The target is a molybdopterin-binding protein from Flavobacterium, and the binder is a nanobody whose residues are numbered sequentially along the chain.

Target sequence: MNTLLGNITEITTEGSLSLVKIKVQDTVLTSIVIDTPETAHYLKTGNSIKILFKETEVILAKKFAGTISVQNKMDCIVNSFEKGTLLCKIILRFGRYTIASVITRTAFDQLGIEENDEITAMIKTNEISLSHD
Starting binder sequence: QVQLQESGGGLVQAGGSLRVSCAASGRTVSSLVVAWFRQAPGKEREFLAAMKPNDSTGYGDSVRGRFTISRDYAKNSVDLQLDGLRPEDTAVYYCAAYDASITGRGLYGFDYWGQGTQVTVSS

Predicted complex (target, then binder):
């Protein structure tokens, strides 16, 4: 489970759903949650919040050019990796944070991942949860 | 443990209506956040509607104004009324839930899932 700490900068609510923008270092990440400011007091601009997402949901792109629907993009440097027969775990540096991605060995080999590579880490808005503890 | 059972799926003509029901066991629906999703073959799962214990509701854009989520305490269920059905509404309809005391869950961060009920809309 990846954890980042950021500050809520914007909340857009419709019905029981809220789109939340969170600043983490120099990057803005987005999450959509089934909470509103009226029902969950943690949803307040300026609040510090933990951002949670699974290692298996982190998509990696190397030398990416083009457009993609994924909103959350983090510019990372490859720190290290563990190669298994079927799966690889890649440890990434995102500014002061360390995040992990688990991808197939086939995907790892296709990307040609090496230590110190520049990698864009991506995560869908729907796959991010928030924690205020 | 919470178990969810969908029912009410079937075949309906375009323009028709259908009610699908999500019966919960193990917990009262008043303690759960309950949502409906659907998935057509070869497509991503689509969020339709969610209901919180305080009766707050949220709808996906594609179904707003046509689908209505409601709670039935006697059946311990959360139902989705499907009105103005179109052939593109053909899918397996799933319900999902999580403990309402949990906050910050992402749109797809549900703990309990039903097995689904098929809805088929003929032209």
């Amino acid at each position: 489970m990846n954890t980042l700490l950021g500050n809520i900068t914007e909340i857009t609510t419709e019905g029981s759903l809220s789109l939340v923008k969170i600043k983490v270092q120099d990057t803005v990440l987005t999450s959509i949650v089934i909470d509103t400011p009226e029902t969950a007091h943690y949803l307040k601009t300026g609040n510090s919040i933990k951002i949670l997402f699974k290692e298996t949901e982190v998509i990696l792109a190397k030398k990416f050019a083009g457009t993609i629907s994924v909103q959350n993009k983090m510019d990372c440097i490859v720190n290290s990796f563990e190669k298994g027969t079927l799966l690889c775990k890649i440890i990434l540096r995102f500014g002061r944070y360390t995040i992990a991605s688990v991808i197939t060995r086939t995907a790892f080999d296709q990307l040609g991942i090496e230590e110190n590579d520049e990698i864009t880490a991506m995560i869908k808005t729907n796959e991010i949860s928030l924690s205020h503890d | 443990q919470v178990q969810l059972q969908e029912s009410g799926g079937g075949l309906v003509q375009a323009g028709g209506s259908l009610r699908v029901s999500c019966a919960a066991s193990g917990r009262t629906v008043s303690s759960l956040v309950v949502a409906w999703f659907r998935q057509a073959p070869g497509k991503e799962r689509e969020f339709l509607a969610a209901m919180k214990p305080n009766d707050s509701t949220g709808y996906g854009d594609s179904v707003r104004g046509r689908f209505t989520i409601s709670r039935d305490y006697a059946k311990n269920s959360v139902d989705l009324q499907l009105d103005g059905l179109r052939p593109e509404d053909t899918a397996v309809y799933y319900c999902a839930a999580y403990d309402a005391s949990i906050t910050g869950r992402g749109l797809y961060g549900f703990d309990y899932w039903g097995q689904g009920t098929q809805v088929t809309v003929s032209s």

Where does the binder sit? It covers a mostly greasy strand surface on the target, with Leu17, Ile32, Val33 and Ile34 at its center. Polar groups ring it: Ser16, Asp35, Tyr42, Asn126 and the stretch from Ser129 to His132. The binder's CDR3 loop makes most of the contacts, and CDR2 reaches Ser16, Ile34 and Asp35. Every structure and binding outcome described here comes from a structure prediction model, not from the laboratory.

What happens if Thr57His in CDR2 is paired with Tyr98Glu in CDR3?

Result: This candidate ranks lower, and the working design stays as it is. Binder Thr57 pairs backbone to backbone with target Ser16, while Tyr98 only brushes target Ile34. The model finds no dependable placement for the changed binder, so no new contacts can be read. Perhaps a charged Glu98 sits poorly beside greasy Ile34.

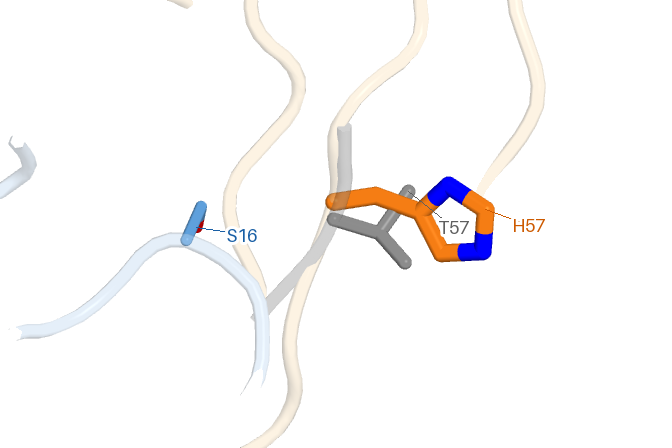
Thr57His laid onto the earlier design's pose, with the old side chain gray, the new one orange and target Ser16 blue. Each close-up shows one of several predicted models, with close polar atoms joined by dashes; the text follows the consensus of the predictions, so the two can differ.

Can CDR2 take Gly58Thr while CDR3 takes Gly106Lys and Phe110Leu?

Result: The combination is computed to be unfavorable, so it is not carried forward. In the working design, the backbones of Gly58 and Gly106 hydrogen-bond to target Ser16 and Ser129, and Phe110 packs against target Ile34. None of this can be traced reliably in the candidate. Long, charged Lys106 may not fit where glycine has no side chain, though three changes came together.

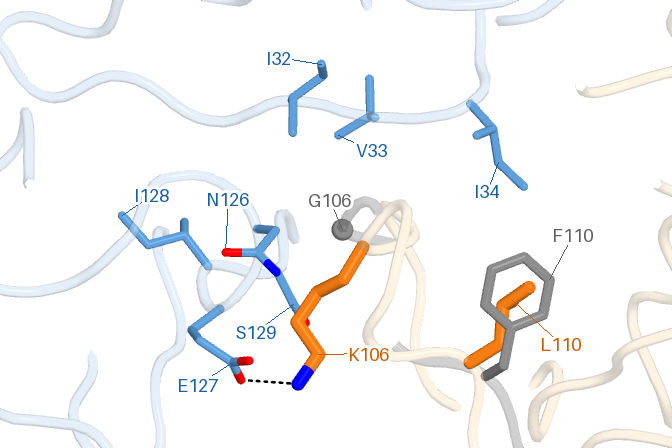
Gly106Lys and Phe110Leu beside target residues Ile32 to Ile34 and Asn126 to Ser129.

What do Ser56Asn and Thr57Ser in CDR2 do alongside Thr103Leu in CDR3?

Result: The ranking is essentially unchanged, and the working design is kept. Thr103 packs on target Tyr42 and hydrogen-bonds to His132; Leu103 packs on Tyr42, Ser131 and His132 and pairs through its backbone with Leu130. The binder shifts, however. Residues 56 and 57 lose steady contact, Val33 leaves target Ile34, and Glu44 loses its salt bridge with target Lys124. Phe47 moves from target Leu17 to Ser16 and Ile34, and the backbone of Ser101 gains a bond to Ser131. Gains and losses may simply offset each other.

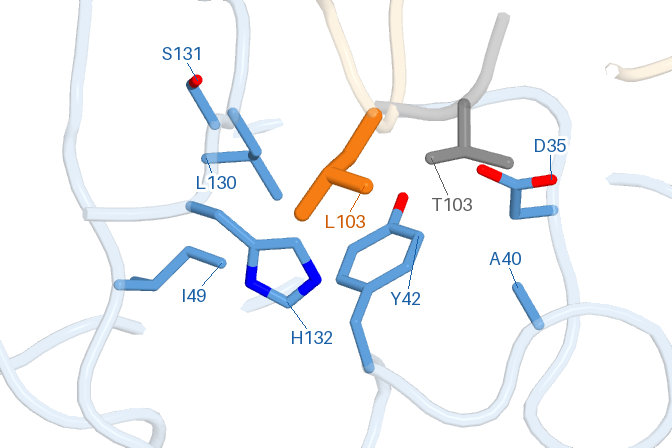
Thr103Leu with target Asp35, Ala40, Tyr42, Ile49 and Leu130 to His132.

Within CDR3, how does Gly104Phe combined with Leu107Ile fare?

Result: The modelled interaction gets weaker, and neither change is kept. Gly104 uses its backbone to bond with target Asp35, Tyr42 and Leu130. Leu107 packs on target Leu17, Ile32, Ile34 and Asn126 and pairs with Ile32. The candidate has no trustworthy pose. A bulky phenylalanine in place of glycine may crowd this close contact, but the trial cannot separate the two changes.

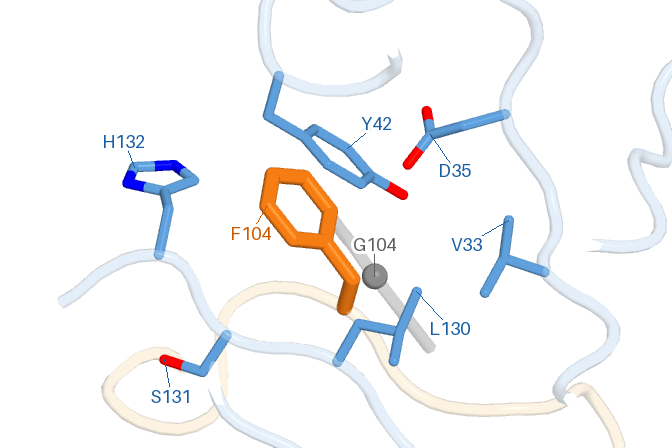
Gly104Phe near target Val33, Asp35, Tyr42 and Leu130 to His132.

Would larger CDR3 side chains suit the site, with Tyr98Trp, Thr103Tyr and Gly106Leu together?

Result: They rank lower as a set, leaving the working design in place. The contacts at stake are Tyr98's light touch on target Ile34, Thr103's packing on Tyr42 and bond to His132, and Gly106's backbone bond to Ser129. The model gives no reliable replacements for them. Too much added bulk is a plausible cause.

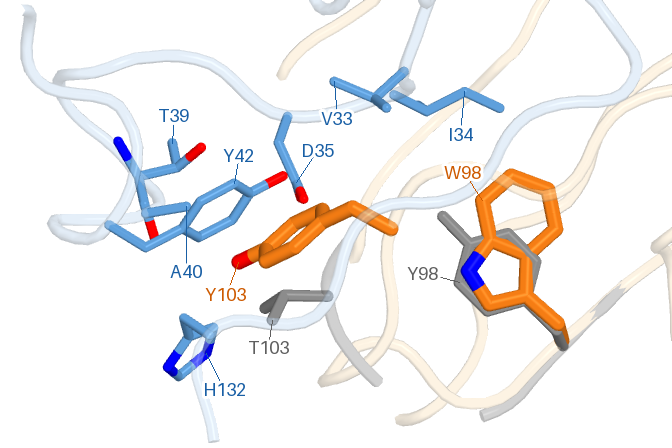
Thr103Tyr and Tyr98Trp laid onto the earlier design's pose, with target Val33 to Asp35, Thr39, Ala40, Tyr42 and His132.

What if Thr57Tyr in CDR2 accompanies Gly106Lys in CDR3?

Result: This pair is computed to be unfavorable and is set aside. It puts at risk the backbone pairing between binder Thr57 and target Ser16, and the bond from Gly106's backbone to Ser129. Neither can be placed with confidence afterward. Lys106 has now appeared in two lower-ranked candidates, which fits the idea that bulk is unwelcome there, but it has not been tested alone.

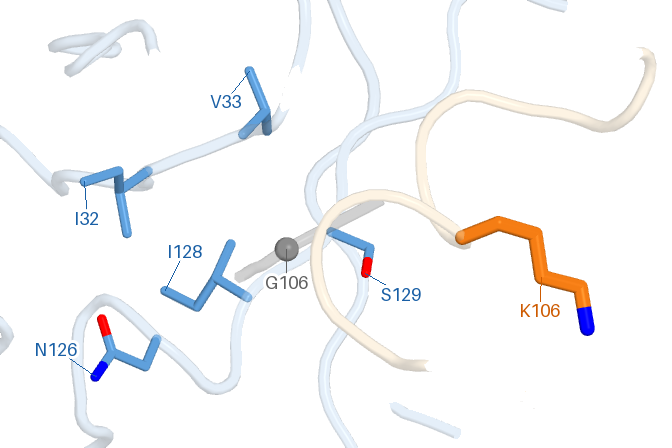
Gly106Lys laid onto the earlier design's pose, with target Ile32, Val33, Asn126, Ile128 and Ser129.

How does Thr103Leu behave when its CDR3 partner is Leu107Pro?

Result: The pair ranks higher, and both changes enter the working design. Leu103 again packs on target Tyr42, Ser131 and His132 and pairs with Leu130. Pro107 keeps its packing on target Leu17 and Ile34 but gives up contact with Ile32 and Asn126. The binder shifts: Val33 and Glu44 lose their contacts, Phe47 moves onto target Ser16 and Ile34, and Ser56's side chain bonds to the backbone of Thr39. Proline's stiffness may help hold the loop in shape, although the two changes are not separated.

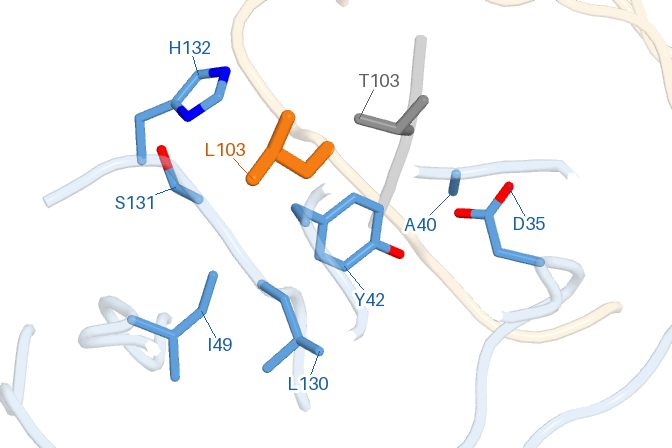
Thr103Leu with target Asp35, Ala40, Tyr42, Ile49 and Leu130 to His132.

Can CDR3 accept Leu103Met, Arg105Thr and Tyr108Phe at once?

Result: The modelled interaction gets much weaker, and all three changes are dropped. Leu103 packs on target Tyr42, Ser131 and His132. Arg105 pairs through its backbone with Ile34 and reaches Ser129 with its side chain, while Tyr108 only grazes Asn126. With no dependable pose for the candidate, the contacts do not explain why the fall is so large.

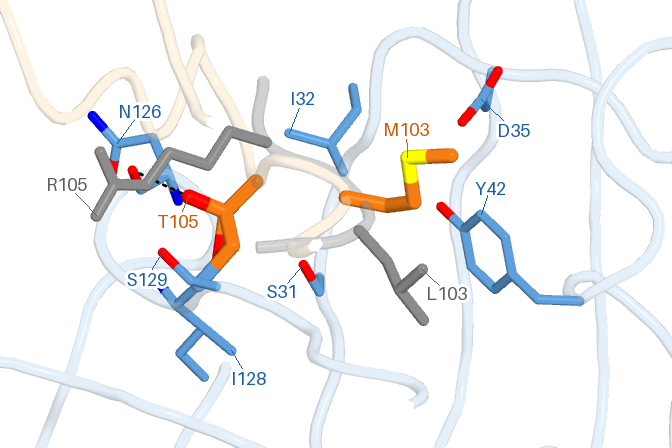
Leu103Met and Arg105Thr near target Ser31, Ile32, Asp35, Tyr42, Asn126, Ile128 and Ser129.

What follows from Arg105Lys, Gly109Ser and Phe110Leu, all in CDR3?

Result: The trio is computed to be favorable and becomes part of the working design. Lys105 keeps the backbone pairing with target Ile34 but loses Arg105's contact with Ser129. Ser109's side chain hydrogen-bonds to the backbone of target Asn126, where Gly109 had no steady contact. Leu110 touches Ile34 more lightly than Phe110, and Gly106 loses a backbone pairing with Ile32. The new polar contact from serine may outweigh these losses, but no single change can take the credit.

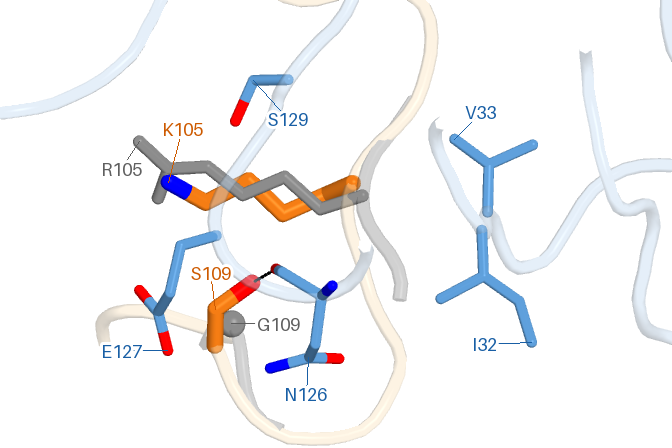
Arg105Lys and Gly109Ser with target Ile32, Val33, Asn126, Glu127 and Ser129.

Do Ser101Asn, Gly106Tyr and Tyr108Phe work together in CDR3?

Result: They rank far lower, and the working design is unchanged. The backbones of Ser101 and Tyr108 bond to target Ser131 and Asn126, and Tyr108 also packs on Asn126. Gly106 lies lightly against Ile32, Val33, Ile34 and Asn126. Those contacts cannot be followed in the candidate. A large Tyr106 probably has little room so close to the target.

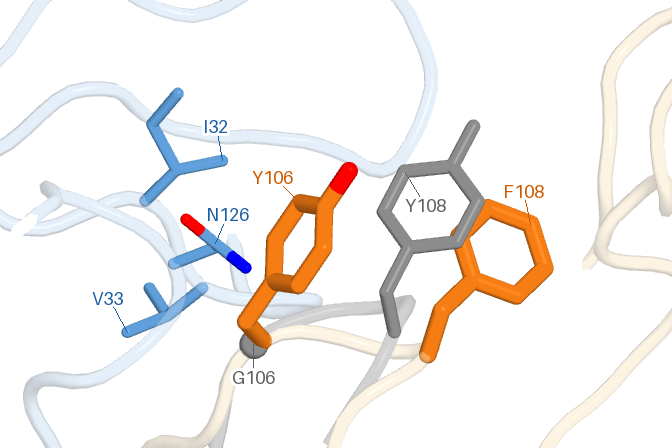
Gly106Tyr and Tyr108Phe beside target Ile32, Val33 and Asn126.

How is the site affected by Lys52Arg in CDR2 with Leu103Tyr and Leu110Ala in CDR3?

Result: This candidate is computed to be strongly unfavorable. Lys52 forms a salt bridge with target Asp35, Leu103 packs on Tyr42, Ser131 and His132, and Leu110 only skims Ile34. Arginine keeps the positive charge of lysine, so charge alone does not explain the drop. The bulk of Tyr103 may contribute, but the pose is too uncertain to show it.

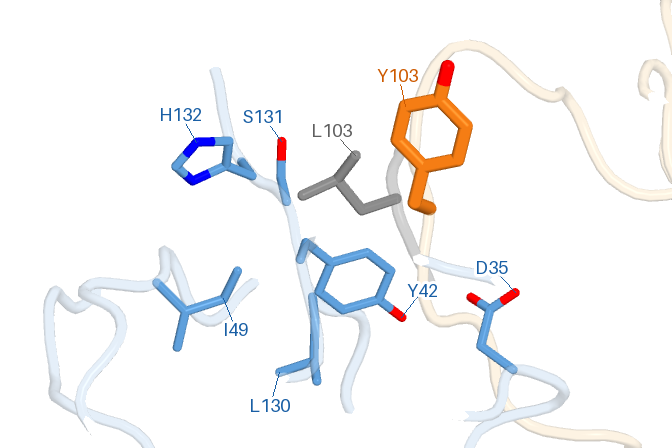
Leu103Tyr with target Asp35, Tyr42, Ile49 and Leu130 to His132.

What about the CDR3 set Leu103Thr, Lys105Arg and Gly106Ala?

Result: The set ranks far lower, and nothing is carried forward. At stake are Leu103's packing on target Tyr42, Ser131 and His132, Lys105's backbone pairing with Ile34, and Gly106's light contacts with the central strand. None has a reliable counterpart in the candidate. Threonine is smaller and less greasy than leucine, which may weaken the packing.

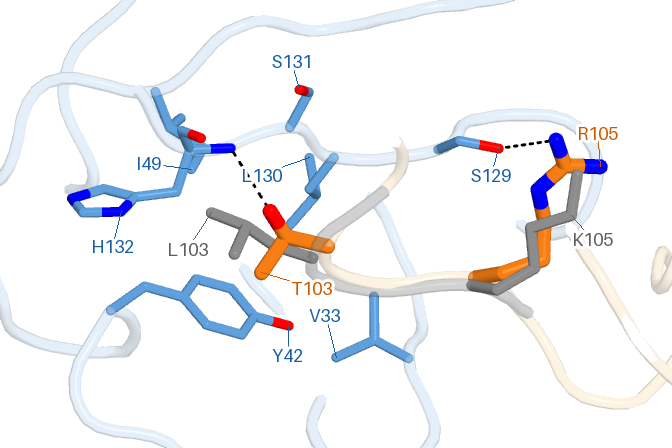
Leu103Thr and Lys105Arg with target Val33, Tyr42, Ile49 and Ser129 to His132.

Could Leu103Tyr go with Pro107Leu, which restores the starting residue at 107?

Result: The modelled interaction gets far weaker, so Leu103 and Pro107 remain. Leu103 packs around target Tyr42 and His132, and Pro107 packs on Leu17 and Ile34; the candidate shows no dependable version of either. Tyr103's size is again a possible reason, but losing proline could matter just as much.

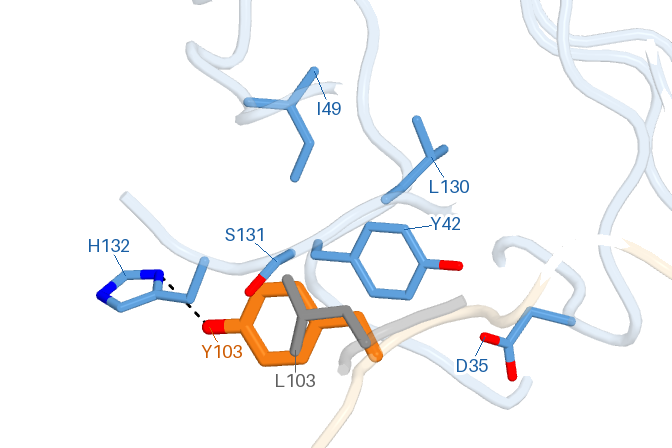
Leu103Tyr with target Asp35, Tyr42, Ile49 and Leu130 to His132.

What do three CDR2 changes, Lys52Tyr, Asn54Arg and Ser56Arg, bring?

Result: The modelled interaction gets far stronger, and all three join the working design. Lys52's salt bridge with target Asp35 goes, but Tyr52 packs on Asp35 and its side chain bonds to the backbone of Ile34. Arg56 makes its own salt bridge with Asp35, hydrogen-bonds to Thr39 and packs on Thr39 and Ala40, where Ser56 barely reached Thr39. Arg54 makes no steady contact, as Asn54 did not. Leu103's backbone also gains a bond to Tyr42. Arginine's positive charge suits acidic Asp35, a likely part of the gain.

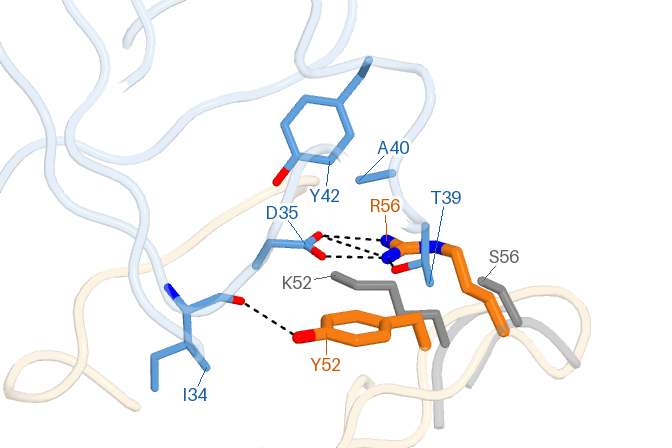
Ser56Arg and Lys52Tyr with target Ile34, Asp35, Thr39, Ala40 and Tyr42.

Does CDR3 tolerate Leu103Ile, Gly104Lys and Ser109Gln together?

Result: They are computed to be strongly unfavorable, and the working design holds. Leu103 bonds to target Tyr42 and Leu130 through its backbone, Gly104 also pairs with Leu130, and Ser109's side chain bonds to the backbone of Asn126. The candidate's pose is unreliable. Placing a long, charged lysine at the glycine position may be disruptive.

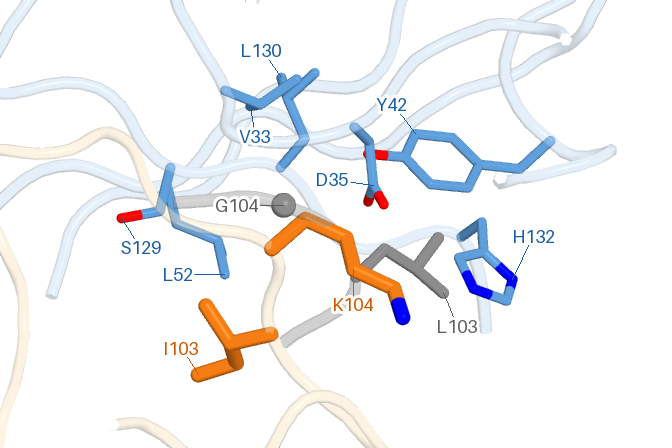
Leu103Ile and Gly104Lys near target Val33, Asp35, Tyr42, Leu52, Ser129, Leu130 and His132.

What if CDR3 returns to its starting residues at two positions, through Leu103Thr and Ser109Gly?

Result: The candidate ranks far lower, this time with a readable pose. Thr103 still packs on target Tyr42, Ser131 and His132, pairs with Leu130 and gains a side-chain bond to the backbone of His132, but its backbone bond to Tyr42 is gone. Gly109 loses the contact with Asn126. In CDR2, Tyr52 no longer packs on Asp35, and Arg56 now bonds to Thr39's backbone instead of its side chain. The lost serine contact may matter, yet these modest shifts do not fully explain so large a fall.

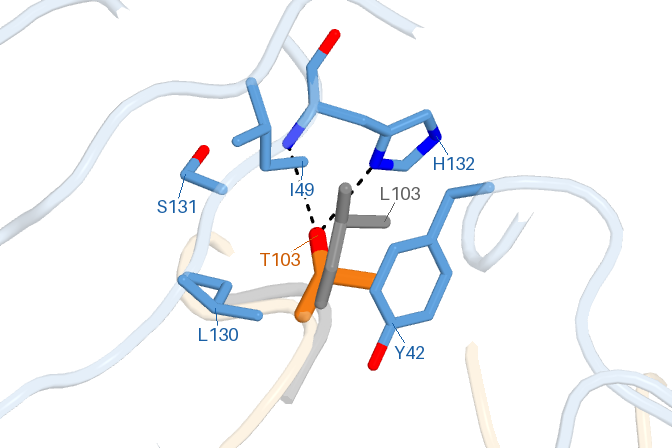
Leu103Thr with target Tyr42, Ile49 and Leu130 to His132.

And how does Leu103Thr fare with Lys105Arg?

Result: The modelled interaction again gets much weaker, and the working design is kept. Arg105 retains the backbone pairing with target Ile34 and adds a side-chain bond to Ser129, while Gly106 pairs with Ile32. Against that, Thr103 loses its backbone bond to Tyr42 and its packing on His132, Tyr52 no longer packs on Asp35, and Arg56 loses its packing on Thr39. Threonine's smaller greasy surface may be part of the cause, but the added bonds make the size of the drop hard to explain.

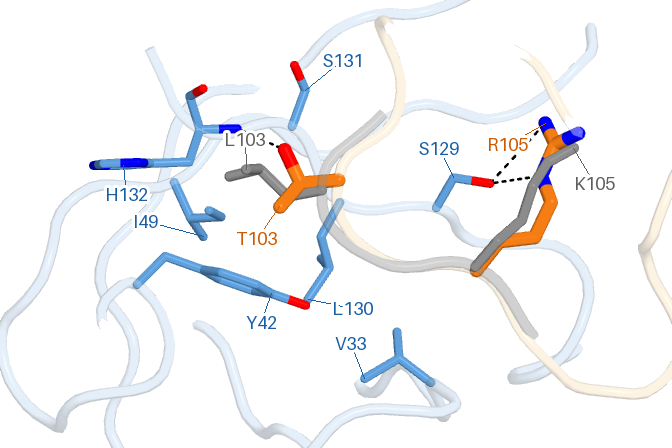
Leu103Thr and Lys105Arg with target Val33, Tyr42, Ile49 and Ser129 to His132.

Which design stands at the end? It is the one formed by the CDR2 trio, and it is predicted to bind far better than the start, with a confidently modelled interface.

Final binder sequence: QVQLQESGGGLVQAGGSLRVSCAASGRTVSSLVVAWFRQAPGKEREFLAAMYPRDRTGYGDSVRGRFTISRDYAKNSVDLQLDGLRPEDTAVYYCAAYDASILGKGPYSLDYWGQGTQVTVSS

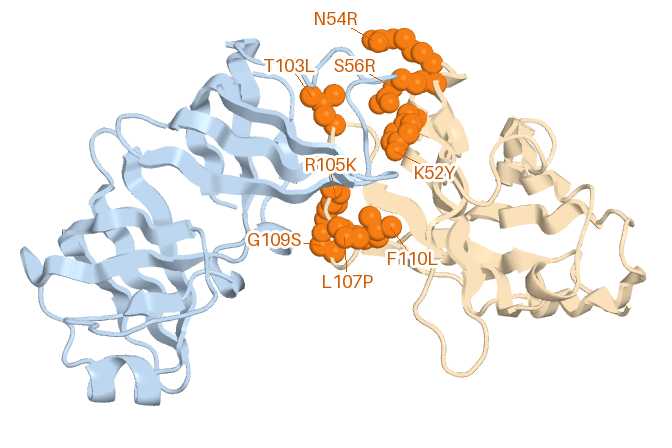
The whole final complex, with the target pale blue, the binder pale orange and the side chains that differ from the start shown as orange spheres.

What does this target want from a binder? The predictions favor a compact, greasy CDR3 contact, framed by polar and charged groups. At 103, leucine packs on target Tyr42, Ser131 and His132; threonine, tyrosine, methionine and isoleucine all fell when they replaced it, though always alongside other changes. At 107, proline packs on Leu17 and Ile34, and the candidate that removed it ranked far lower, again with a partner.

Positions 104 and 106 are best left as glycine: every larger residue tried there came in a lower-ranked candidate, even alanine at 106, though none was tested alone. Lysine at 105 serves through its backbone pairing with Ile34, and an extra side-chain bond to Ser129 did not rescue arginine. At 109, a small polar serine can reach the backbone of Asn126.

In CDR2, the predictions favor an aromatic residue with a hydroxyl at 52, beside Ile34 and Asp35, and a long, positively charged one at 56, facing Asp35 and Thr39. These arrived together with Arg54, so their separate shares are unknown. Phe37 and Phe47 in the framework add greasy packing on Ile34 and are worth keeping. What to avoid, on this evidence, is bulk at the CDR3 glycines and the loss of leucine at 103.